Q: The target is a bacterial protein of the SMI1 / KNR4 family (SUKH-1): MSLTMNPPPLSEAVEIFLSRVDFTLPEGYERFIRSSNGAEGFLKNAYVILWPIEDLFTHNEGYRVEEYAPGFFIIGSDGGGTSYAVDKQTGALYEMPFIGMSREEASWVAKDFDDFIDRA

The starting antibody Fv is: VH: QVQLVQSGAEVKKPGASVKVSCKASGYNFLIFNINWMRQAPGQGLEWMGWIFPGNGGTTYADKFQGRVTFTLDTSISTAYMELSRLRSDDTAVYYCARLYDPLYKHPPEPIWGQGTLVTVSS VL: DVVMTQSPLSLPVTLGQPASISCRSSQSLSGPFGGRILHWYLQKPGQSPQLLIYEASNRASGVPDRFSGSGSGTDFTLKISRVEAEDVGVYYCMQHLQLLPTFGQGTKLEIK

Predicted structure:
């Protein structure tokens, strides 16, 4: 029913992260990372791990997200094999598998980050 | 006490099926994969697949696809592995485990069940 | 699939001497994940495997500092600075994160 929030990141870490982002970061998510550098816990019956901003590019590059599911940016997982991703064009939240990742395998979850958190 | 406790040893004939249980205690069963491995006598570890109790999602290693099925009873925090059409080379110790996963904020230590010997003989 | 190849497969060692085990992956494990997906397990006789080194170089809880791990890319090494009798068993490297988990063949360490 609730996420355990991480401490906020250093202001410099946020600015470095934002300088690397090549799309319009959804406002709700940007607001979130300024106050909490990730989080972990239950949203209703789904477990959610939201990654620290320092790990985001490393993980997206490691999973080759732009190659397999172009236009998505993964921000977390459920702990089991499902990623939570932002659609870079719309700001909507999707689920997609880490194994067999593709846009075709992605499923819409929420219209934006605030909606995703409120589904808790 | 965080642990995985498996069902006891089984002796089966070729062509039969075996179902091994793996009961979790001491942690939230729903949020970590249960991995299944086996180890034939004198051989190394072989990964068979995993099941995620949170949604029942399964992934099977190619070698076992079509012969192995993972299931759950979440009301008693128990996972099951069923292997069908047994052959003599399926004789092995079968393990369930919660493996190390660095994607968690505080990754817990891995836990292995004690193992279940399955002997397939005529 | 990523194939993990260990060397040697049999490692007889005199007590008190160092030991070294090599693990090579068929694909680079470098890049953004680095060593985070490479782990070492020890299976002592008659026991279930236990985590020894995680993320290539970090000792698991309770593991003595005579054990160390290193490596990147395709080549990883586990070292024991001074082998003790309790170190007998089979050592496995394993990759586990982005790719389907796979184990090396194992290295059986024995006291000669």
């Amino acid at each position: 029913m609730s996420l355990t929030m991480n401490p906020p990141p250093l202001s410099e870490a946020v600015e470095i992260f934002l300088s690397r982002v090549d799309f319009t970061l959804p406002e709700g998510y940007e607001r979130f990372i300024r106050s909490s550098n990730g989080a972990e816990g239950f949203l209703k019956n789904a477990y959610v791990i939201l990654w620290p901003i320092e790990d985001l590019f490393t993980h997206n590059e490691g999973y080759r997200v732009e190659e397999y599911a172009p236009g998505f940016f993964i921000i977390g997982s459920d702990g089991g094999g499902t990623s939570y991703a932002v659609d870079k064009q719309t700001g909507a939240l999707y689920e997609m598998p880490f194994i067999g990742m593709s846009r075709e395998e992605a499923s819409w979850v929420a219209k934006d980050f605030d909606d995703f958190i409120d589904r808790a | 006490q965080v642990q995985l406790v498996q069902s006891g040893a089984e002796v089966k004939k070729p062509g039969a099926s075996v179902k091994v249980s793996c009961k979790a205690s001491g942690y939230n069963f729903l949020i970590f994969n249960i991995n299944w491995m086996r180890q034939a006598p004198g051989q190394g570890l072989e990964w068979m697949g995993w099941i995620f109790p949170g949604n029942g999602g399964t992934t099977y290693a190619d070698k076992f696809q079509g012969r192995v099925t993972f299931t759950l009873d979440t009301s008693i925090s128990t996972a099951y592995m069923e292997l069908s059409r047994l052959r003599s080379d399926d004789t092995a110790v079968y393990y369930c485990a919660r493996l190390y996963d660095p994607l968690y904020k505080h990754p817990p230590e891995p836990i292995w069940g004690q193992g279940t010997l399955v002997t397939v003989s005529s | 699939d990523v194939v993990m190849t260990q060397s040697p497969l049999s490692l007889p060692v005199t007590l008190g001497q160092p030991a070294s085990i090599s693990c090579r992956s068929s694909q680079s494990l470098s890049g953004p994940f680095g060593g985070r997906i490479l782990h070492w397990y020890l299976q002592k006789p008659g026991q279930s495997p236990q985590l020894l080194i995680y993320e290539a170089s970090n000792r698991a809880s309770g593991v003595p500092d005579r054990f160390s791990g290193s490596g990147s890319g395709t080549d990883f090494t586990l070292k024991i600075s001074r082998v003790e009798a309790e170190d007998v068993g089979v050592y496995y490297c394993m990759q586990h994160l982005q790719l389907l988990p796979t184990f090396g063949q194992g290295t059986k360490l024995e006291i000669k």

A: All structures and binding outcomes here are predictions, with no affinity measurements behind them.

Q: Numbering each chain sequentially, what does heavy-chain Leu103Phe do?

A: The leucine rests against target Trp51, His59 and Tyr63. With phenylalanine, computed binding goes down sharply, and the binder cannot be placed reliably. The rigid ring may be too bulky among these aromatic side chains.

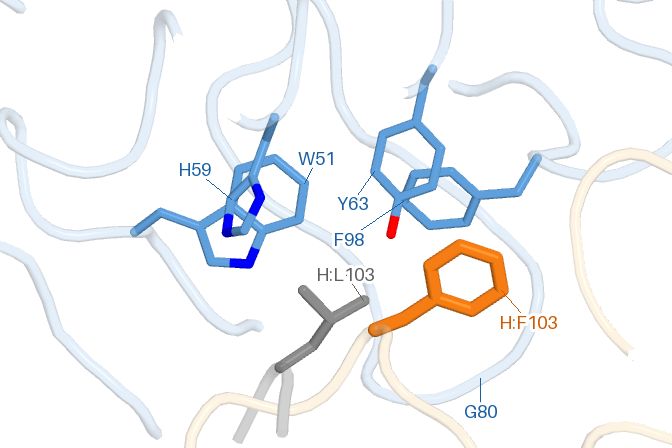
Heavy-chain Leu103Phe, with the old side chain gray, the new one orange, and target Trp51, His59, Tyr63 and Phe98 blue. Only one of the repeated predictions is pictured each time, with dashes for its possible hydrogen bonds; the text goes by what most predictions agree on, which may be fewer bonds.

Q: What about heavy-chain Ile31Tyr, in CDR-H1?

A: Isoleucine contacts target Phe42 and Tyr47. The substitution brings a large predicted loss and leaves the binding geometry uncertain. Tyrosine probably fits this surface less closely.

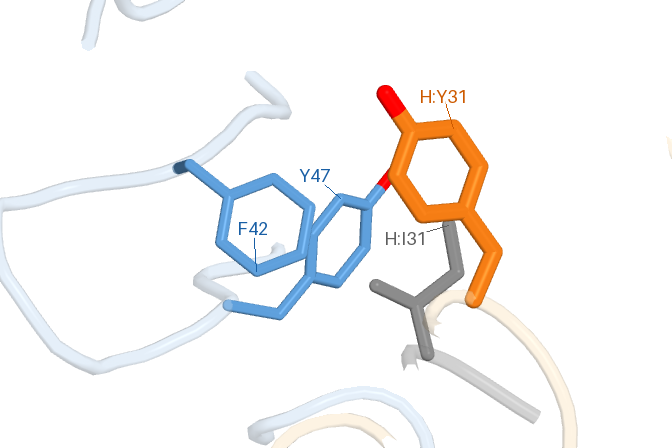
Heavy-chain Ile31Tyr beside target Phe42 and Tyr47.

Q: And heavy-chain Tyr104Gln, in CDR-H3?

A: Tyrosine lies against target Ile49 and Gly79, hydrogen-bonding to the glycine's backbone. The modelled interaction gets weaker, with no dependable structure. Glutamine can donate hydrogen bonds, but may lack the reach to keep these contacts.

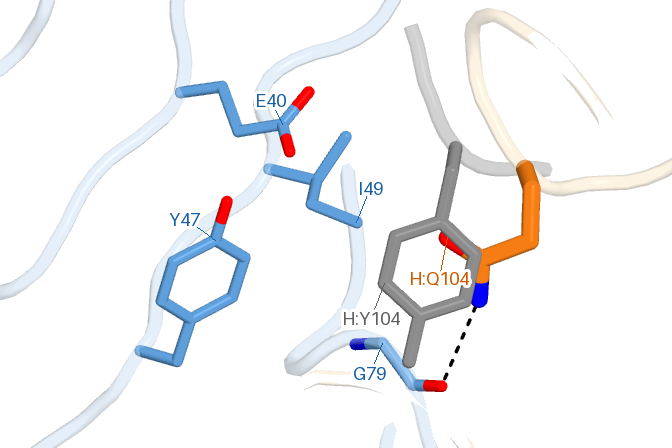
Heavy-chain Tyr104Gln with target Glu40, Tyr47, Ile49 and Gly79.

Q: How does heavy-chain Phe52Tyr fare?

A: This CDR-H2 ring covers the target's Asp78, Gly79 and Gly80. Tyrosine is predicted to destabilize the complex severely. Its contacts are unresolved, but a ring lying close to a glycine-rich loop may leave no room for a hydroxyl.

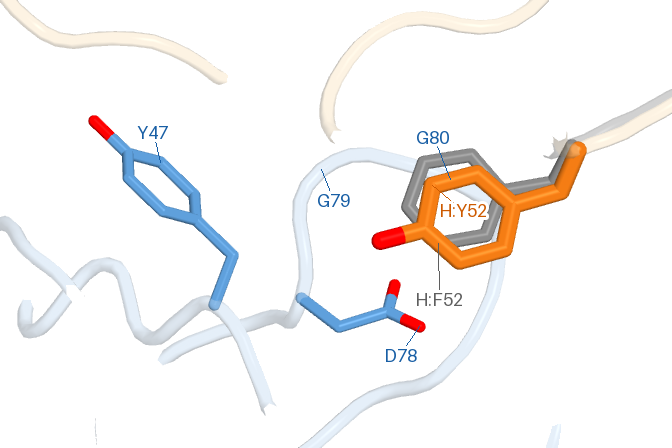
Heavy-chain Phe52Tyr overlaid on the parent's pose, near target Tyr47, Asp78, Gly79 and Gly80.

Q: What happens with heavy-chain Asn33Asp?

A: Asparagine sits against target Gly80. Computed binding drops steeply, and no trustworthy pose emerges. Aspartate keeps the shape, so losing the neutral amide may matter, perhaps compounded by negative charge near the loop carrying target Asp78.

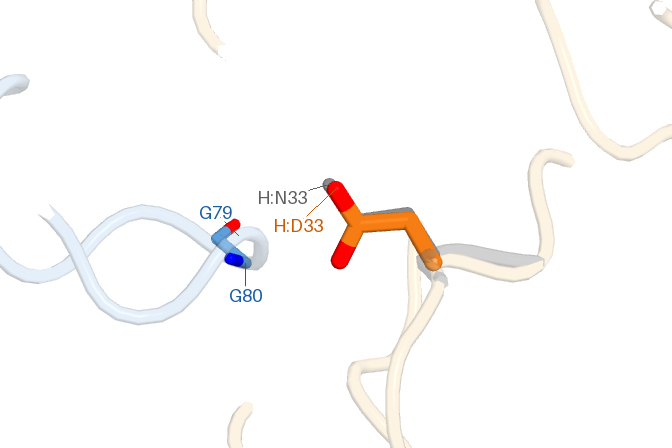
Heavy-chain Asn33Asp overlaid on the parent's pose, near target Gly79 and Gly80.

Q: And heavy-chain Asn33Thr, at that same contact with target Gly80?

A: This is also a large predicted loss, with the placement in doubt. Threonine is neutral, so charge cannot explain both results; asparagine's amide may particularly suit this spot.

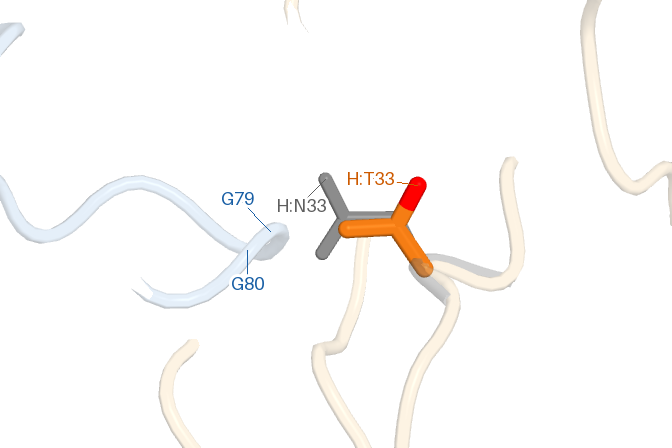
Heavy-chain Asn33Thr superimposed on the parent's pose, with target Gly79 and Gly80.

Q: What does heavy-chain Phe52Val do?

A: It removes the ring from the target's Asp78 to Gly80 loop. The modelled interaction gets much weaker, and the new contacts cannot be assigned. Together with the tyrosine result, this suggests that the loop prefers a broad, flat, nonpolar partner.

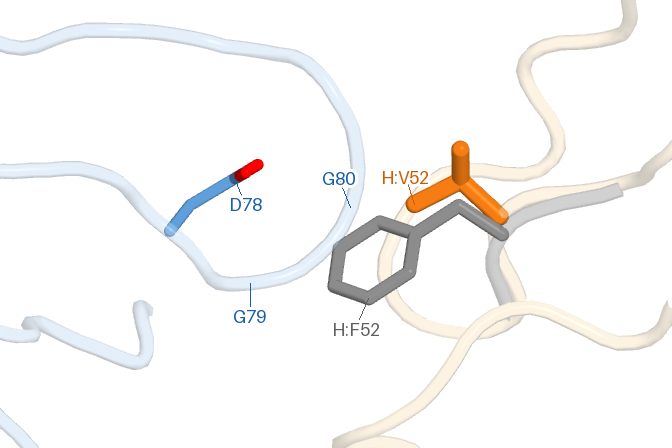
Heavy-chain Phe52Val superimposed on the parent's pose, with target Asp78, Gly79 and Gly80.

Q: How about heavy-chain Ile31Val?

A: This trims a carbon from the side chain touching target Phe42 and Tyr47. Computed binding falls a long way, without a reliable pose. Since both larger and smaller residues lose, exact fit seems to matter.

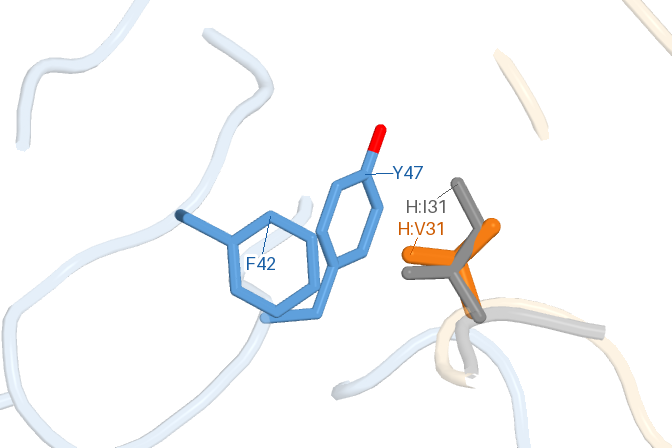
Heavy-chain Ile31Val beside target Phe42 and Tyr47.

Q: What comes of light-chain Gln98Leu, in CDR-L3?

A: Glutamine hydrogen-bonds to the backbone of target Gly62. Leucine gives a predicted gain, and this variant becomes the parent. It loses the bond and only grazes that glycine, so the contacts do not explain the result. Possibly a nonpolar side chain is cheaper to bury beside this helix.

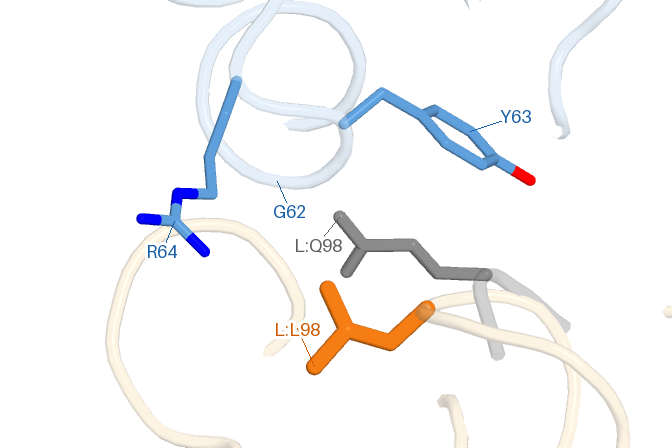
Light-chain Gln98Leu with target Gly62, Tyr63 and Arg64.

Q: What does heavy-chain Asn33Thr do in this parent?

A: Here asparagine only brushes target Gly79 and Gly80. Computed binding goes down. Threonine lightly touches target Ile99, and heavy-chain Leu103 trades target His59 for Phe98. Heavy-chain Tyr104 loses its hydrogen bond to target Gly79, and heavy-chain Lys105 its packing against target Asn6. The asparagine may therefore help seat the neighboring CDR-H3.

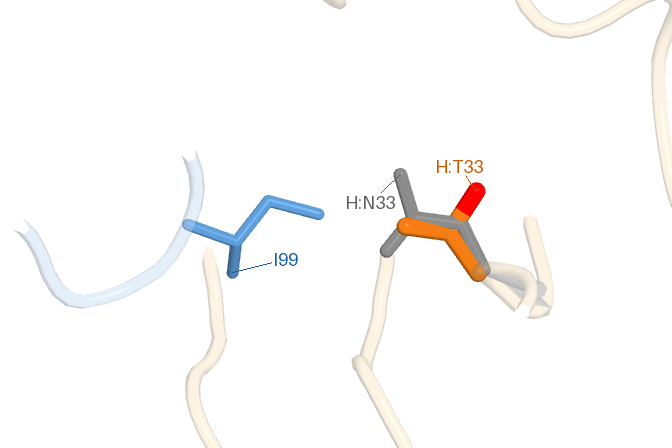
Heavy-chain Asn33Thr near target Ile99, with the parent overlaid on the new pose.

Q: And heavy-chain Asn28Trp?

A: This asparagine scarcely reaches target Phe42. The substitution is predicted to destabilize the complex. Tryptophan does pack against that ring, so the contacts leave the loss unexplained; added contact alone is no guarantee of improvement.

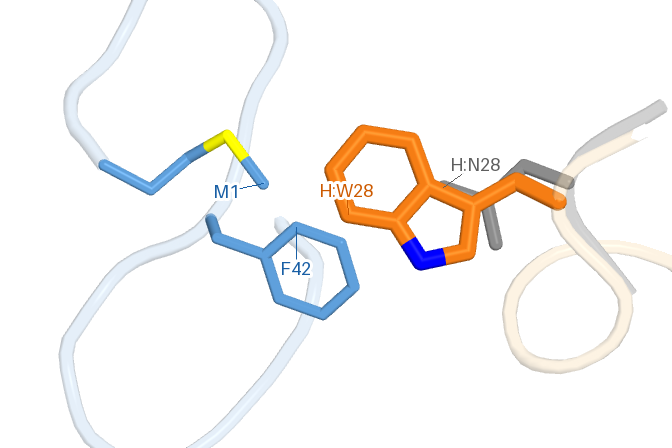
Heavy-chain Asn28Trp with target Met1 and Phe42.

Q: How does the round with light-chain Leu97Glu go?

A: Leucine makes glancing contact with target Tyr63. The modelled interaction becomes far weaker, and the arrangement is uncertain. A carboxylate here may lose water without finding a compensating partner.

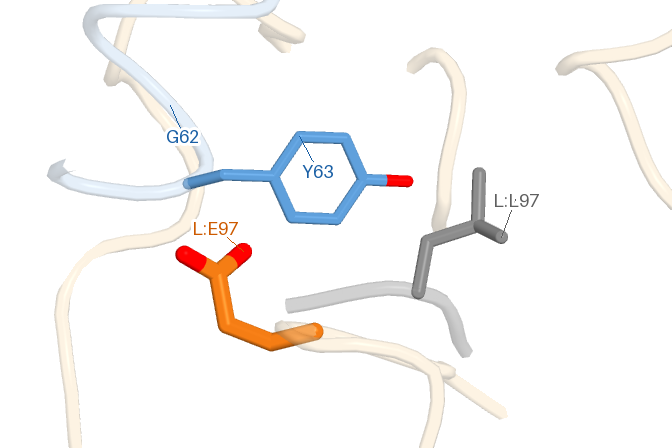
Light-chain Leu97Glu beside target Gly62 and Tyr63.

Q: What about heavy-chain Tyr104Arg?

A: Tyrosine contacts target Ile49 and Gly79, with its hydrogen bond to the glycine's backbone. Computed binding goes up sharply, making this the new parent. Arginine keeps both the bond and the packing against target Ile49, probably through a reach that glutamine lacks. Its charge may also suit this acidic target, although no salt bridge is predicted.

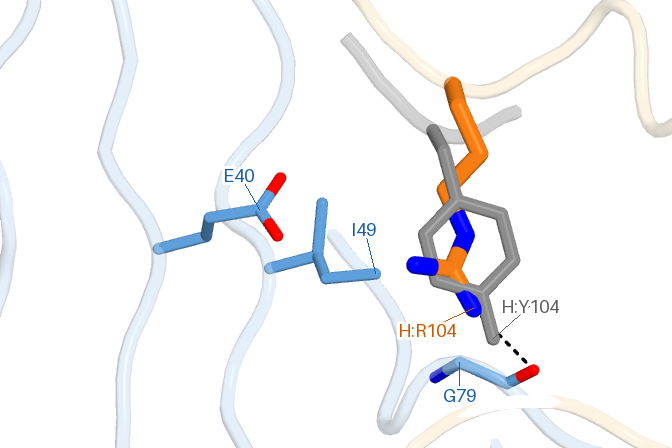
Heavy-chain Tyr104Arg with target Glu40, Ile49 and Gly79.

Q: What follows from light-chain Leu99Phe?

A: Leucine leans on target Phe98. Computed binding is essentially unchanged, so the parent stays. The new ring just skims target Ile99. Heavy-chain Asn33 gains packing against target Gly80, as does light-chain Leu97 against target Tyr63, while heavy-chain Trp50 and Thr59 lose theirs against target Gly81 and Ile99, respectively. These shifts may cancel.

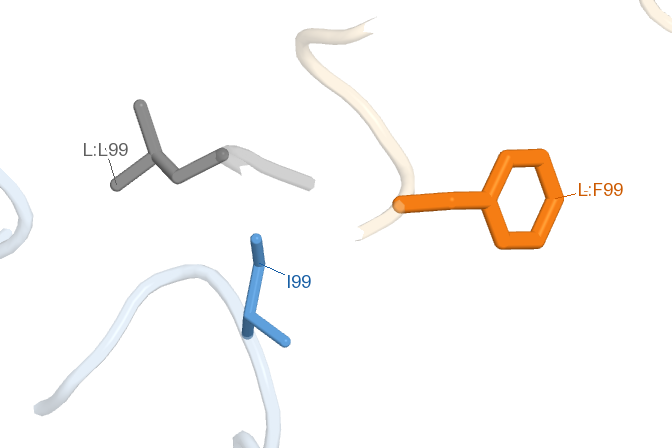
Light-chain Leu99Phe near target Ile99, with the parent overlaid on the new pose.

Q: And heavy-chain Lys105Pro?

A: In the parent, lysine has only marginal contact with target Asn6 and Pro52. Proline is predicted to stabilize the complex and is kept. It nestles against target Ile49 and Trp51, where its nonpolar ring likely suits the surface and may also stiffen CDR-H3.

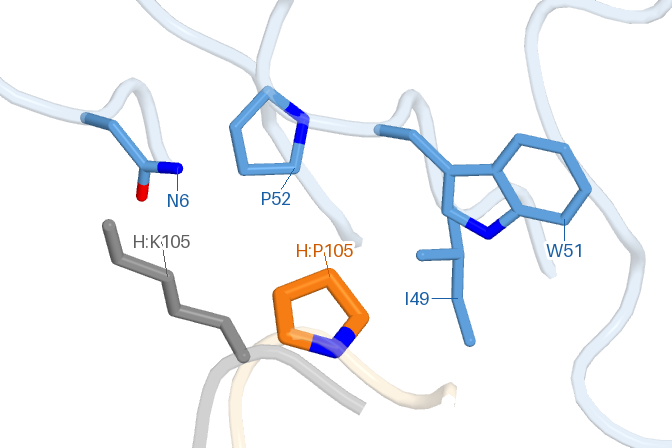
Heavy-chain Lys105Pro with target Asn6, Ile49, Trp51 and Pro52.

Q: Which design ranks best overall?

A: Light-chain Gln98Leu + heavy-chain Tyr104Arg + heavy-chain Lys105Pro, a large predicted gain over the start, with a confidently modelled interface. Its sequence is: VH: QVQLVQSGAEVKKPGASVKVSCKASGYNFLIFNINWMRQAPGQGLEWMGWIFPGNGGTTYADKFQGRVTFTLDTSISTAYMELSRLRSDDTAVYYCARLYDPLRPHPPEPIWGQGTLVTVSS VL: DVVMTQSPLSLPVTLGQPASISCRSSQSLSGPFGGRILHWYLQKPGQSPQLLIYEASNRASGVPDRFSGSGSGTDFTLKISRVEAEDVGVYYCMQHLLLLPTFGQGTKLEIK

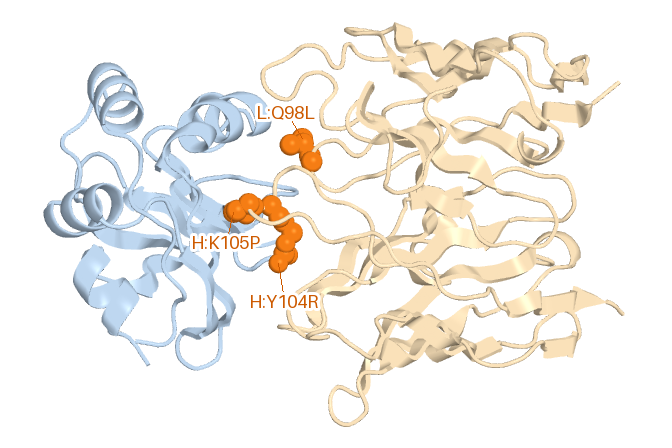
The final complex, with the target pale blue, the binder pale orange and the substituted side chains as orange spheres.

Q: What does this target want from a binder?

A: The predictions favor closely fitted, mostly nonpolar contacts. On the heavy chain, that means Ile31 against target Phe42 and Tyr47, Phe52 over the target's Asp78 to Gly80 loop, and Leu103 against target His59 and Tyr63. They also favor a long hydrogen-bond donor, heavy-chain Arg104, reaching the backbone of target Gly79, and compact heavy-chain Pro105 against target Ile49 and Trp51.

In the best design, light-chain Leu98 meets target Tyr63, and light-chain Leu99 meets target Phe98. Light-chain Pro32 and Phe33 cover the helix around target Gly62, while heavy-chain Trp50 and Thr59 join light-chain Leu100 at target Ile99, though no round varies these five.

The predictions argue against resizing heavy-chain Ile31 or Phe52, enlarging heavy-chain Leu103 or Asn28, and replacing heavy-chain Asn33. They also disfavor glutamine at heavy-chain position 104 and an acidic side chain at light-chain position 97.